Stepwise substitutions in a minibinder against a Bacteroidota response regulator

The target is a two-component system response regulator from Bacteroidota, possibly a single domain of it.

Target sequence: MEILVIDDKQSLSELVAQFLGQSYQVTTKENGLEALTWLQKGNLPDLIITDLEMPEMDGFVFIEKVKGSGLFSDIPIIVLSCRESSADRIKCLKLGAQDYMVKPFNPEELLIRVDKLIMQ

Starting sequence of the 68-residue minibinder: MSESELEEFKRVRREEGYRLLRRKYKGPVDEDDVQLLFNLLDDFPDASVDAVVDYAILWLRIMRRLRQ

This is the structural model for those sequences.
């Protein structure tokens, strides 16, 4: 089972990859464009974790492109963001994200949410 | 911001972060733990040092449990 983690903050993405790597294969990308390119090369993760504020292609655009694609729309997405507003949460859910967590977060809670979505 | 101004900004935040880490976290702290804190401080320059230290402590506690 493979997870794609998208966050331009290398320190956090490394921590998340190390933690989730106990249970999953983890691939990290620094922005939505690199992530989308990776998907388009035929790589299909079982779950995506994405930040919203990223260079090149932000998380809102990334979610929209993935969920609008016939090839990738079934891949569950968890948003992991510093943004706390209800508007941003609602926007992500309307675009098709399955869950939204605010940084700082407890990694054990993240794992529980990942496990639930992958087992569906 | 120039490279020297950025390096001074990072240095000041790292020094304050280390002091706060030592006050708030009573467990042992090795060089890798300090580097984890410094990396987080550099990656979240708009966050307060206090908030980043709290986040680093959370990760330190989690990662220690994984090693046991």
């Amino acid at each position: 089972m493979e997870i794609l983690v998208i966050d331009d903050k290398q320190s956090l993405s490394e921590l998340v990859a190390q933690f989730l790597g106990q249970s999953y294969q983890v691939t990290t990308k620094e922005n939505g464009l690199e992530a989308l390119t990776w998907l388009q090369k035929g790589n299909l993760p079982d779950l995506i974790i994405t930040d919203l504020e990223m260079p090149e292609m932000d998380g809102f655009v990334f979610i929209e492109k993935v969920k609008g694609s016939g090839l990738f729309s079934d891949i569950p997405i968890i948003v992991l963001s510093c943004r706390e507003s209800s508007a941003d949460r609602i926007k992500c859910l309307k675009l098709g994200a399955q869950d939204y967590m605010v940084k700082p977060f407890n990694p054990e809670e993240l794992l529980i949410r990942v496990d639930k979505l992958i087992m569906q | 911001m120039s490279e020297s101004e950025l390096e001074e900004f990072k240095r000041v935040r790292r020094e304050e972060g280390y002091r706060l880490l030592r006050r708030k976290y009573k467990g042992p702290v090795d060089e890798d733990d300090v580097q984890l804190l410094f990396n987080l401080l550099d990656d979240f320059p708009d966050a307060s040092v206090d908030a980043v230290v709290d986040y680093a402590i959370l990760w330190l506690r989690i990662m220690r449990r994984l090693r046991q």

All structures and effects on binding are a prediction model's presumably reasonable guesses, and none has been measured.

Step 1 makes two substitutions in the binder, A to I at position 47 and I to V at position 62, and predicted affinity rises. In a binder loop, A47 has no lasting contact with the target, whereas the larger I47 reaches target P104. In helix 3, V62 keeps the isoleucine's contacts with target F19 and P107 and adds E108. Elsewhere, binder N39 meets target S11, while binder Y55 and L58 draw away from target L12 and P107, respectively. The gain cannot be assigned to either substitution alone. Both enter the parent sequence, the best design so far, on which the next step is made.

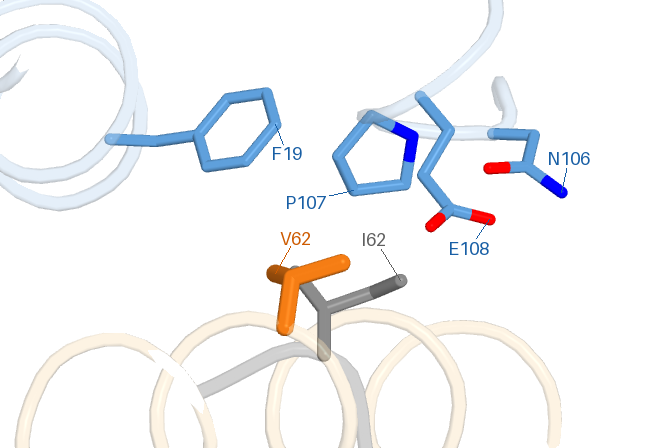
I to V at binder position 62, with the old side chain in gray, the new one in orange and target F19, N106, P107 and E108 in blue. Throughout, dashed lines are the polar contacts of just the one model drawn; the text goes by what most predictions agree on, which may be fewer bonds.

Step 2 changes L to H at position 66, and predicted affinity falls sharply. From helix 3, binder L66 lies against target F19 and Q22. Histidine keeps both neighbors and adds a hydrogen bond to Q22, but other contacts shift, and binder I47 loses target P104. The new bond probably does not repay the cost of replacing a nonpolar side chain beside the target's phenylalanine. L66 is retained.

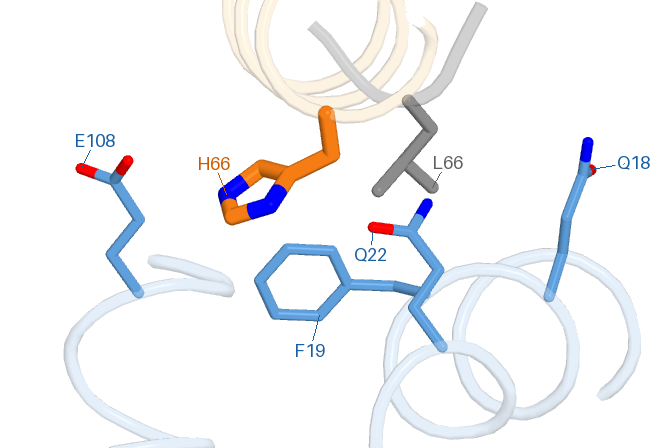
L to H at binder position 66, with target Q18, F19, Q22 and E108.

In step 3, F to Q at position 44 gives a lower predicted affinity. The binder's loop residue F44 rests on target C82 and K103, whereas glutamine only grazes K103. A flexible amide seems to cover this patch less well than a broad aromatic ring, and the parent sequence is unchanged.

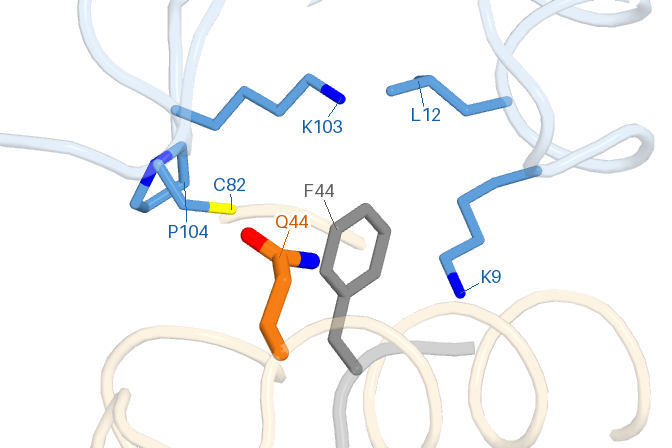
F to Q at binder position 44, with target K9, L12, C82, K103 and P104.

Step 4 combines L to I at position 40 with W to Y at position 59, and the modelled interface deteriorates severely. In the parent sequence, L40 of helix 2 touches target L15, and W59 of helix 3 sits in a hydrophobic pocket formed by target L12, L15, V16, F19, F105 and P107. The variant cannot be placed reliably on the target, so its contacts are unknown. Tyrosine may underfill the pocket and the beta-branched isoleucine may fit poorly in the helix, but these effects are not separated. Neither substitution is kept.

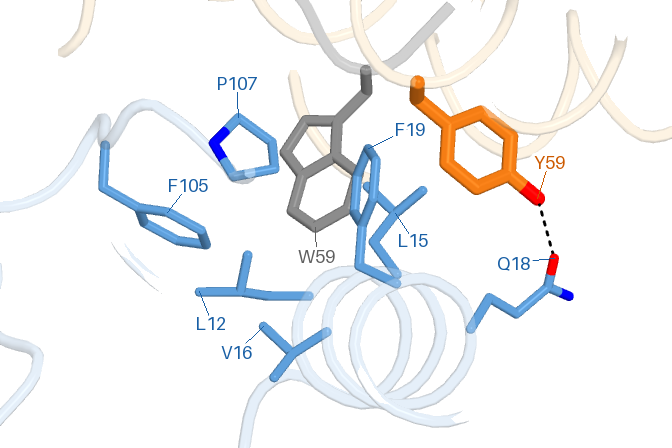
W to Y at binder position 59, with target L12, L15, V16, Q18, F19, F105 and P107.

Step 5 introduces L to F at both position 40 and position 66, and predicted affinity is much lower. Binder F40 touches target S11 and L12 in addition to L15, and binder F66 adds target Q18 to F19 and Q22. Broader contact is thus no guarantee of a better fit. One or both rings may be too bulky for spaces that suit leucine, and both leucines stay.

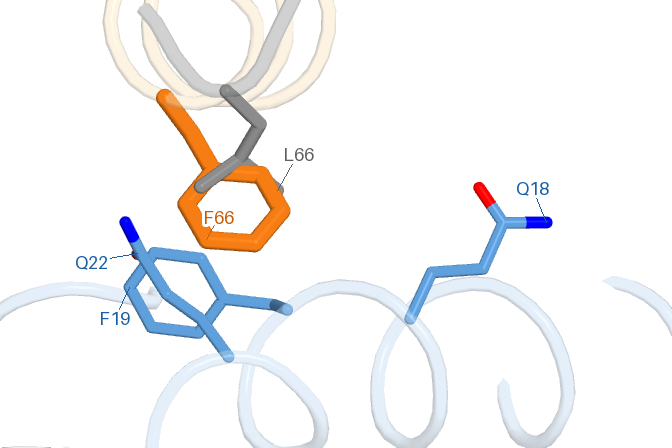
L to F at binder position 66, with target Q18, F19 and Q22.

With L to M at position 40 in step 6, predicted affinity falls. Where leucine packs against target L15, methionine only brushes S11 and L15. Among other shifts, binder F44 loses target K103 and binder I47 loses target P104. The compact leucine plausibly seats helix 2 more firmly than a flexible chain of similar hydrophobicity, and it is retained.

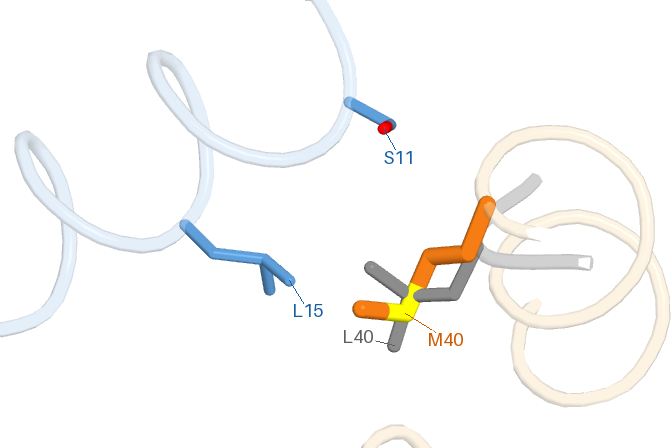
L to M at binder position 40, with target S11 and L15.

Step 7 pairs I to M at position 47 with W to K at position 59, and predicted affinity falls steeply. The parent's I47 covers target P104 and its W59 fills the hydrophobic pocket, but the variant has no dependable bound arrangement. Placing a charged lysine among nonpolar target residues is the likelier cause, although a contribution from the methionine cannot be excluded. Both substitutions are discarded.

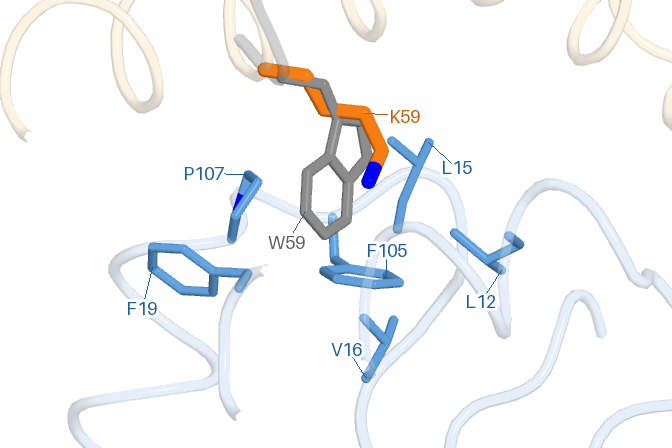
W to K at binder position 59, with the variant superimposed on the parent's pose beside target L12, L15, V16, F19, F105 and P107.

In step 8, the substitution is L to K at position 40, and the modelled interface deteriorates greatly. Leucine offers target L15 a nonpolar partner, while with lysine the binder's position on the target becomes uncertain. Because this substitution is made alone, it shows that position 40 matters despite its modest contact, and suggests that a charge is poorly tolerated there. The parent sequence keeps L40.

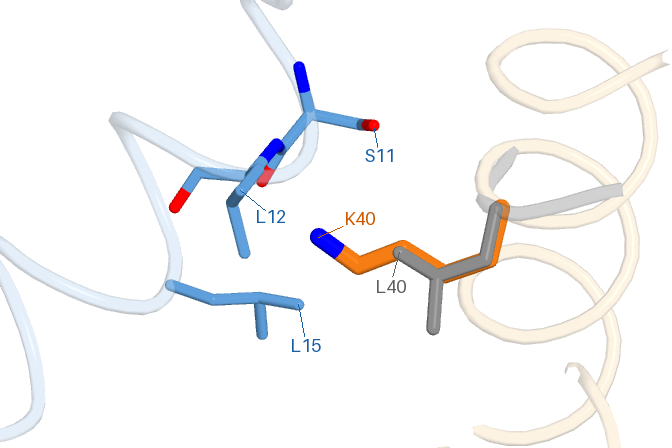
L to K at binder position 40, with the variant superimposed on the parent's pose beside target S11, L12 and L15.

Step 9 changes M to R at position 63, leaving predicted affinity far lower. Binder M63, one helical turn from W59, lies against target L15 and Q18. Arginine makes only glancing contact with L15, and binder N39 and V62 lose target S11 and E108, respectively. This edge of the hydrophobic patch appears to prefer an uncharged side chain, and M63 remains.

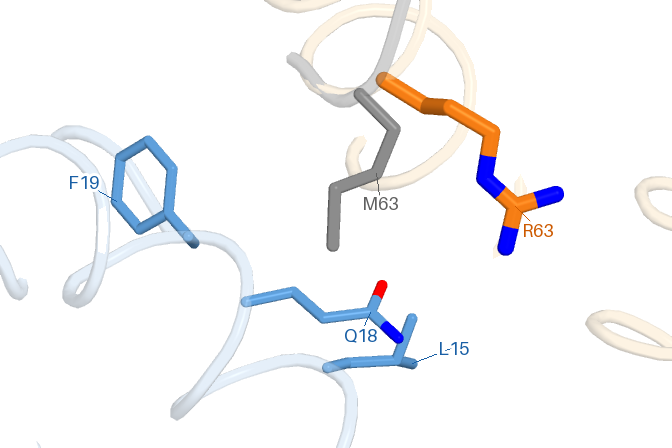
M to R at binder position 63, with target L15, Q18 and F19.

In step 10, F to Y at position 44 gives a higher predicted affinity. Tyrosine preserves the ring's contacts with target C82 and K103, extends to K9 and L12, and forms a hydrogen bond with K103, although binder N39 loses target S11. The hydroxyl probably helps because it adds a polar interaction while keeping the aromatic packing that glutamine gives up in step 3. Y44 joins the parent sequence.

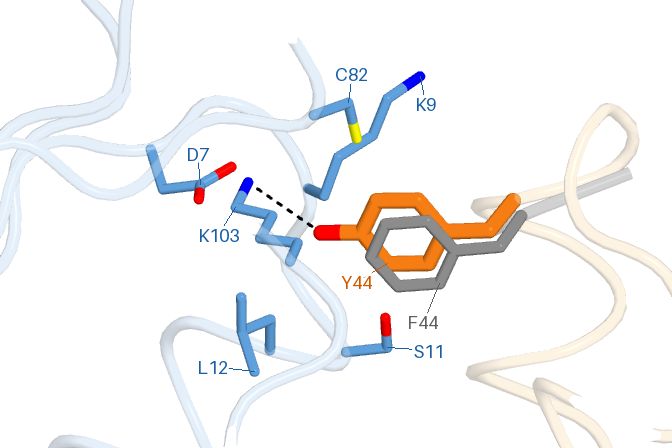
F to Y at binder position 44, with target D7, K9, S11, L12, C82 and K103.

Step 11 changes Y to I at position 55, and predicted affinity falls markedly. Both side chains reach from helix 3 to target P104 and F105. Binder V62 loses target E108, but binder L40 gains target L12 and binder W59 gains a hydrogen bond to the backbone of target F105. These contacts do not explain so large a loss, though a flat ring may cover the target loop better than a short, branched chain. The substitution is dropped.

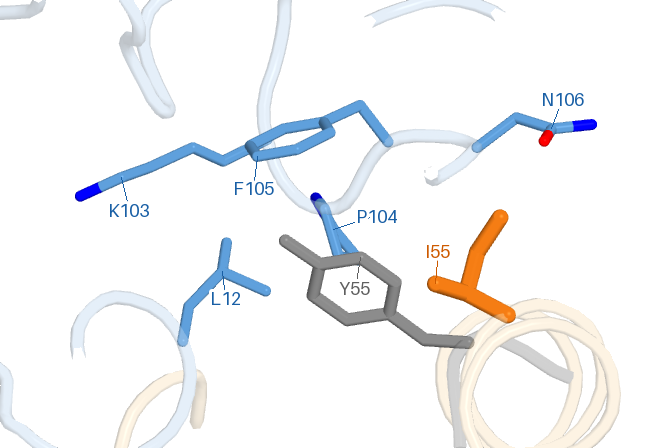
Y to I at binder position 55, with target L12, K103, P104, F105 and N106.

After Y to M at position 44 in step 12, the modelled interface deteriorates substantially. Methionine touches target K103 and P104, but gives up the tyrosine's contacts with K9, L12 and C82 and its hydrogen bond to K103. Binder M63 also loses target L15. Together with step 3, this suggests that the site favors an aromatic ring over a flexible chain, whether polar or nonpolar. Y44 stays.

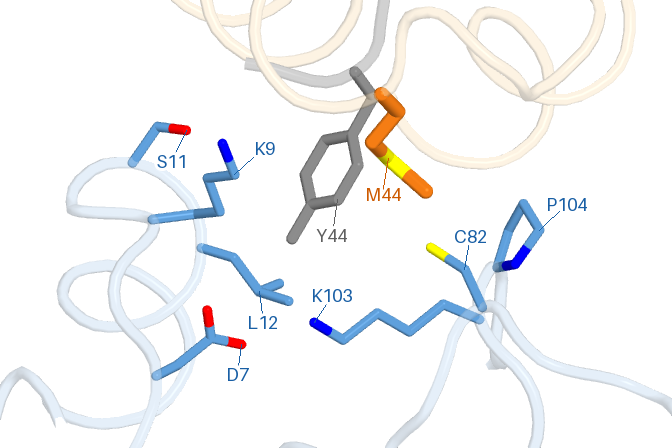
Y to M at binder position 44, with target D7, K9, S11, L12, C82, K103 and P104.

Step 13 makes the substitution D to Q at position 43, and predicted affinity is much lower. In helix 2, binder D43 lies against target K9 and hydrogen bonds to both the backbone and the side chain of target S11. Glutamine keeps only the K9 contact. Binder N39 forms a hydrogen bond to S11 instead, but binder L40 and Y44 lose target L15 and L12, respectively. The short carboxylate likely fixes the binder at the start of the target helix in a way that a longer, neutral amide cannot. D43 is retained.

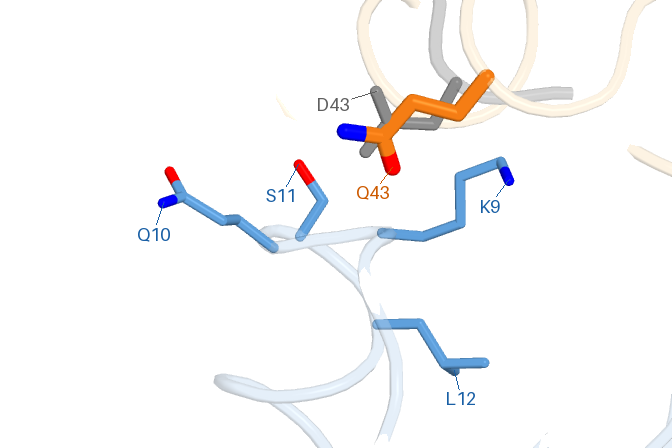
D to Q at binder position 43, with target K9, Q10, S11 and L12.

With L to Q at position 58 in step 14, predicted affinity is essentially unchanged. Either side chain extends from helix 3 to target N106 and P107. This tolerance would fit a partly exposed position, where an amide can remain hydrated. The parent sequence keeps L58.

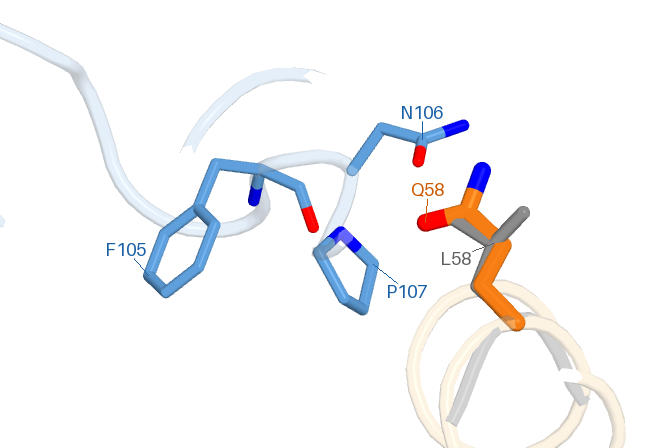
L to Q at binder position 58, with target F105, N106 and P107.

Step 15 changes Y to W at position 55, and predicted affinity rises sharply. Tryptophan keeps the tyrosine's contacts with target P104 and F105, adds L12 and K103, and forms a hydrogen bond to the backbone of F105. The larger ring system appears to bridge the target's helix and loop, with the indole NH as the likely donor. This agrees with the order at this position, in which isoleucine trails tyrosine and tyrosine trails tryptophan. W55 is carried forward.

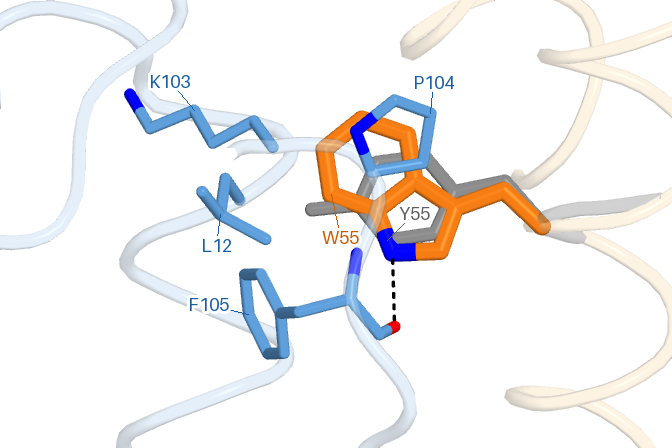
Y to W at binder position 55, with target L12, K103, P104 and F105.

In step 16, M to L at position 63 leaves predicted affinity about level. Binder M63 now touches target L15, Q18 and F19, and leucine keeps Q18 and F19. Unlike arginine, it preserves the nonpolar character of the site, which may be why losing L15 costs little. M63 is kept.

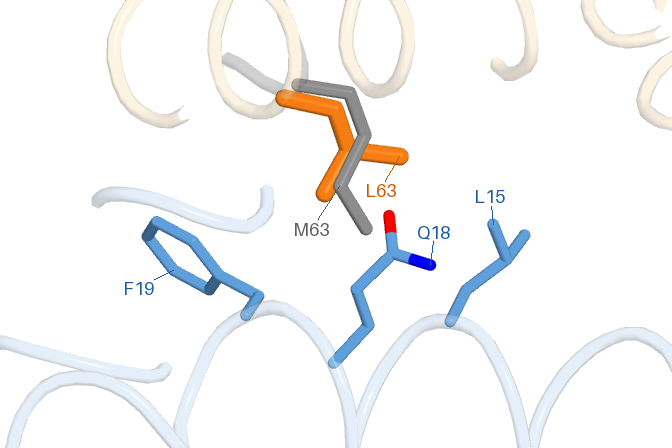
M to L at binder position 63, with target L15, Q18 and F19.

The best design is the product of step 15, carrying F to Y at position 44, A to I at position 47, Y to W at position 55 and I to V at position 62. Its predicted affinity is far higher than that of the starting design, and its interface is modelled with confidence.

Final sequence: MSESELEEFKRVRREEGYRLLRRKYKGPVDEDDVQLLFNLLDDYPDISVDAVVDWAILWLRVMRRLRQ

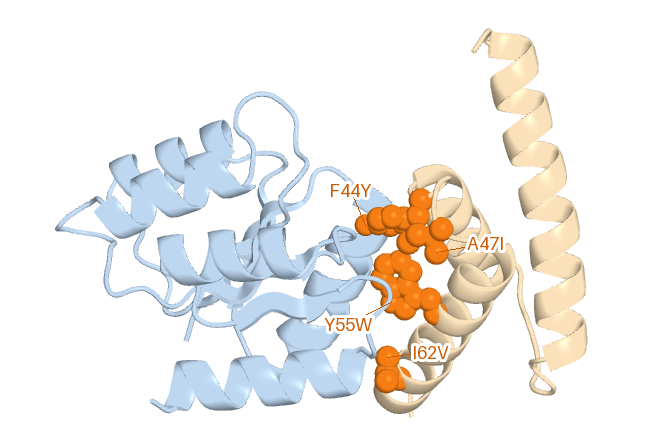
The final complex, with the target in pale blue, the binder in pale orange and the side chains that differ from the start as orange spheres.

The predictions favor a binder that covers the target's hydrophobic face with large aromatic side chains and secures them with hydrogen bonds. Binder W59 occupies the pocket between target L12, L15, V16, F19, F105 and P107, although its replacements are tested only alongside other substitutions. Tryptophan at position 55 and tyrosine at position 44 each combine ring packing with a hydrogen bond, to target F105 and K103, respectively. Aspartate at position 43 supplies a polar anchor at target S11.

Around this center, the predictions favor medium-sized nonpolar side chains on the binder: leucine at position 40 against target L15, leucine at position 66 against target F19, and methionine or leucine at position 63. Binder I47 and V62 are favored as a pair, position 58 accepts leucine or glutamine, and binder R65 makes a salt bridge to target E108 whose contribution is untested. The predictions disfavor positive charge at binder positions 40 and 63, and probably 59, as well as histidine at 66, glutamine at 43, loss of the ring at 44 or 55, and phenylalanine at 40 and 66 together.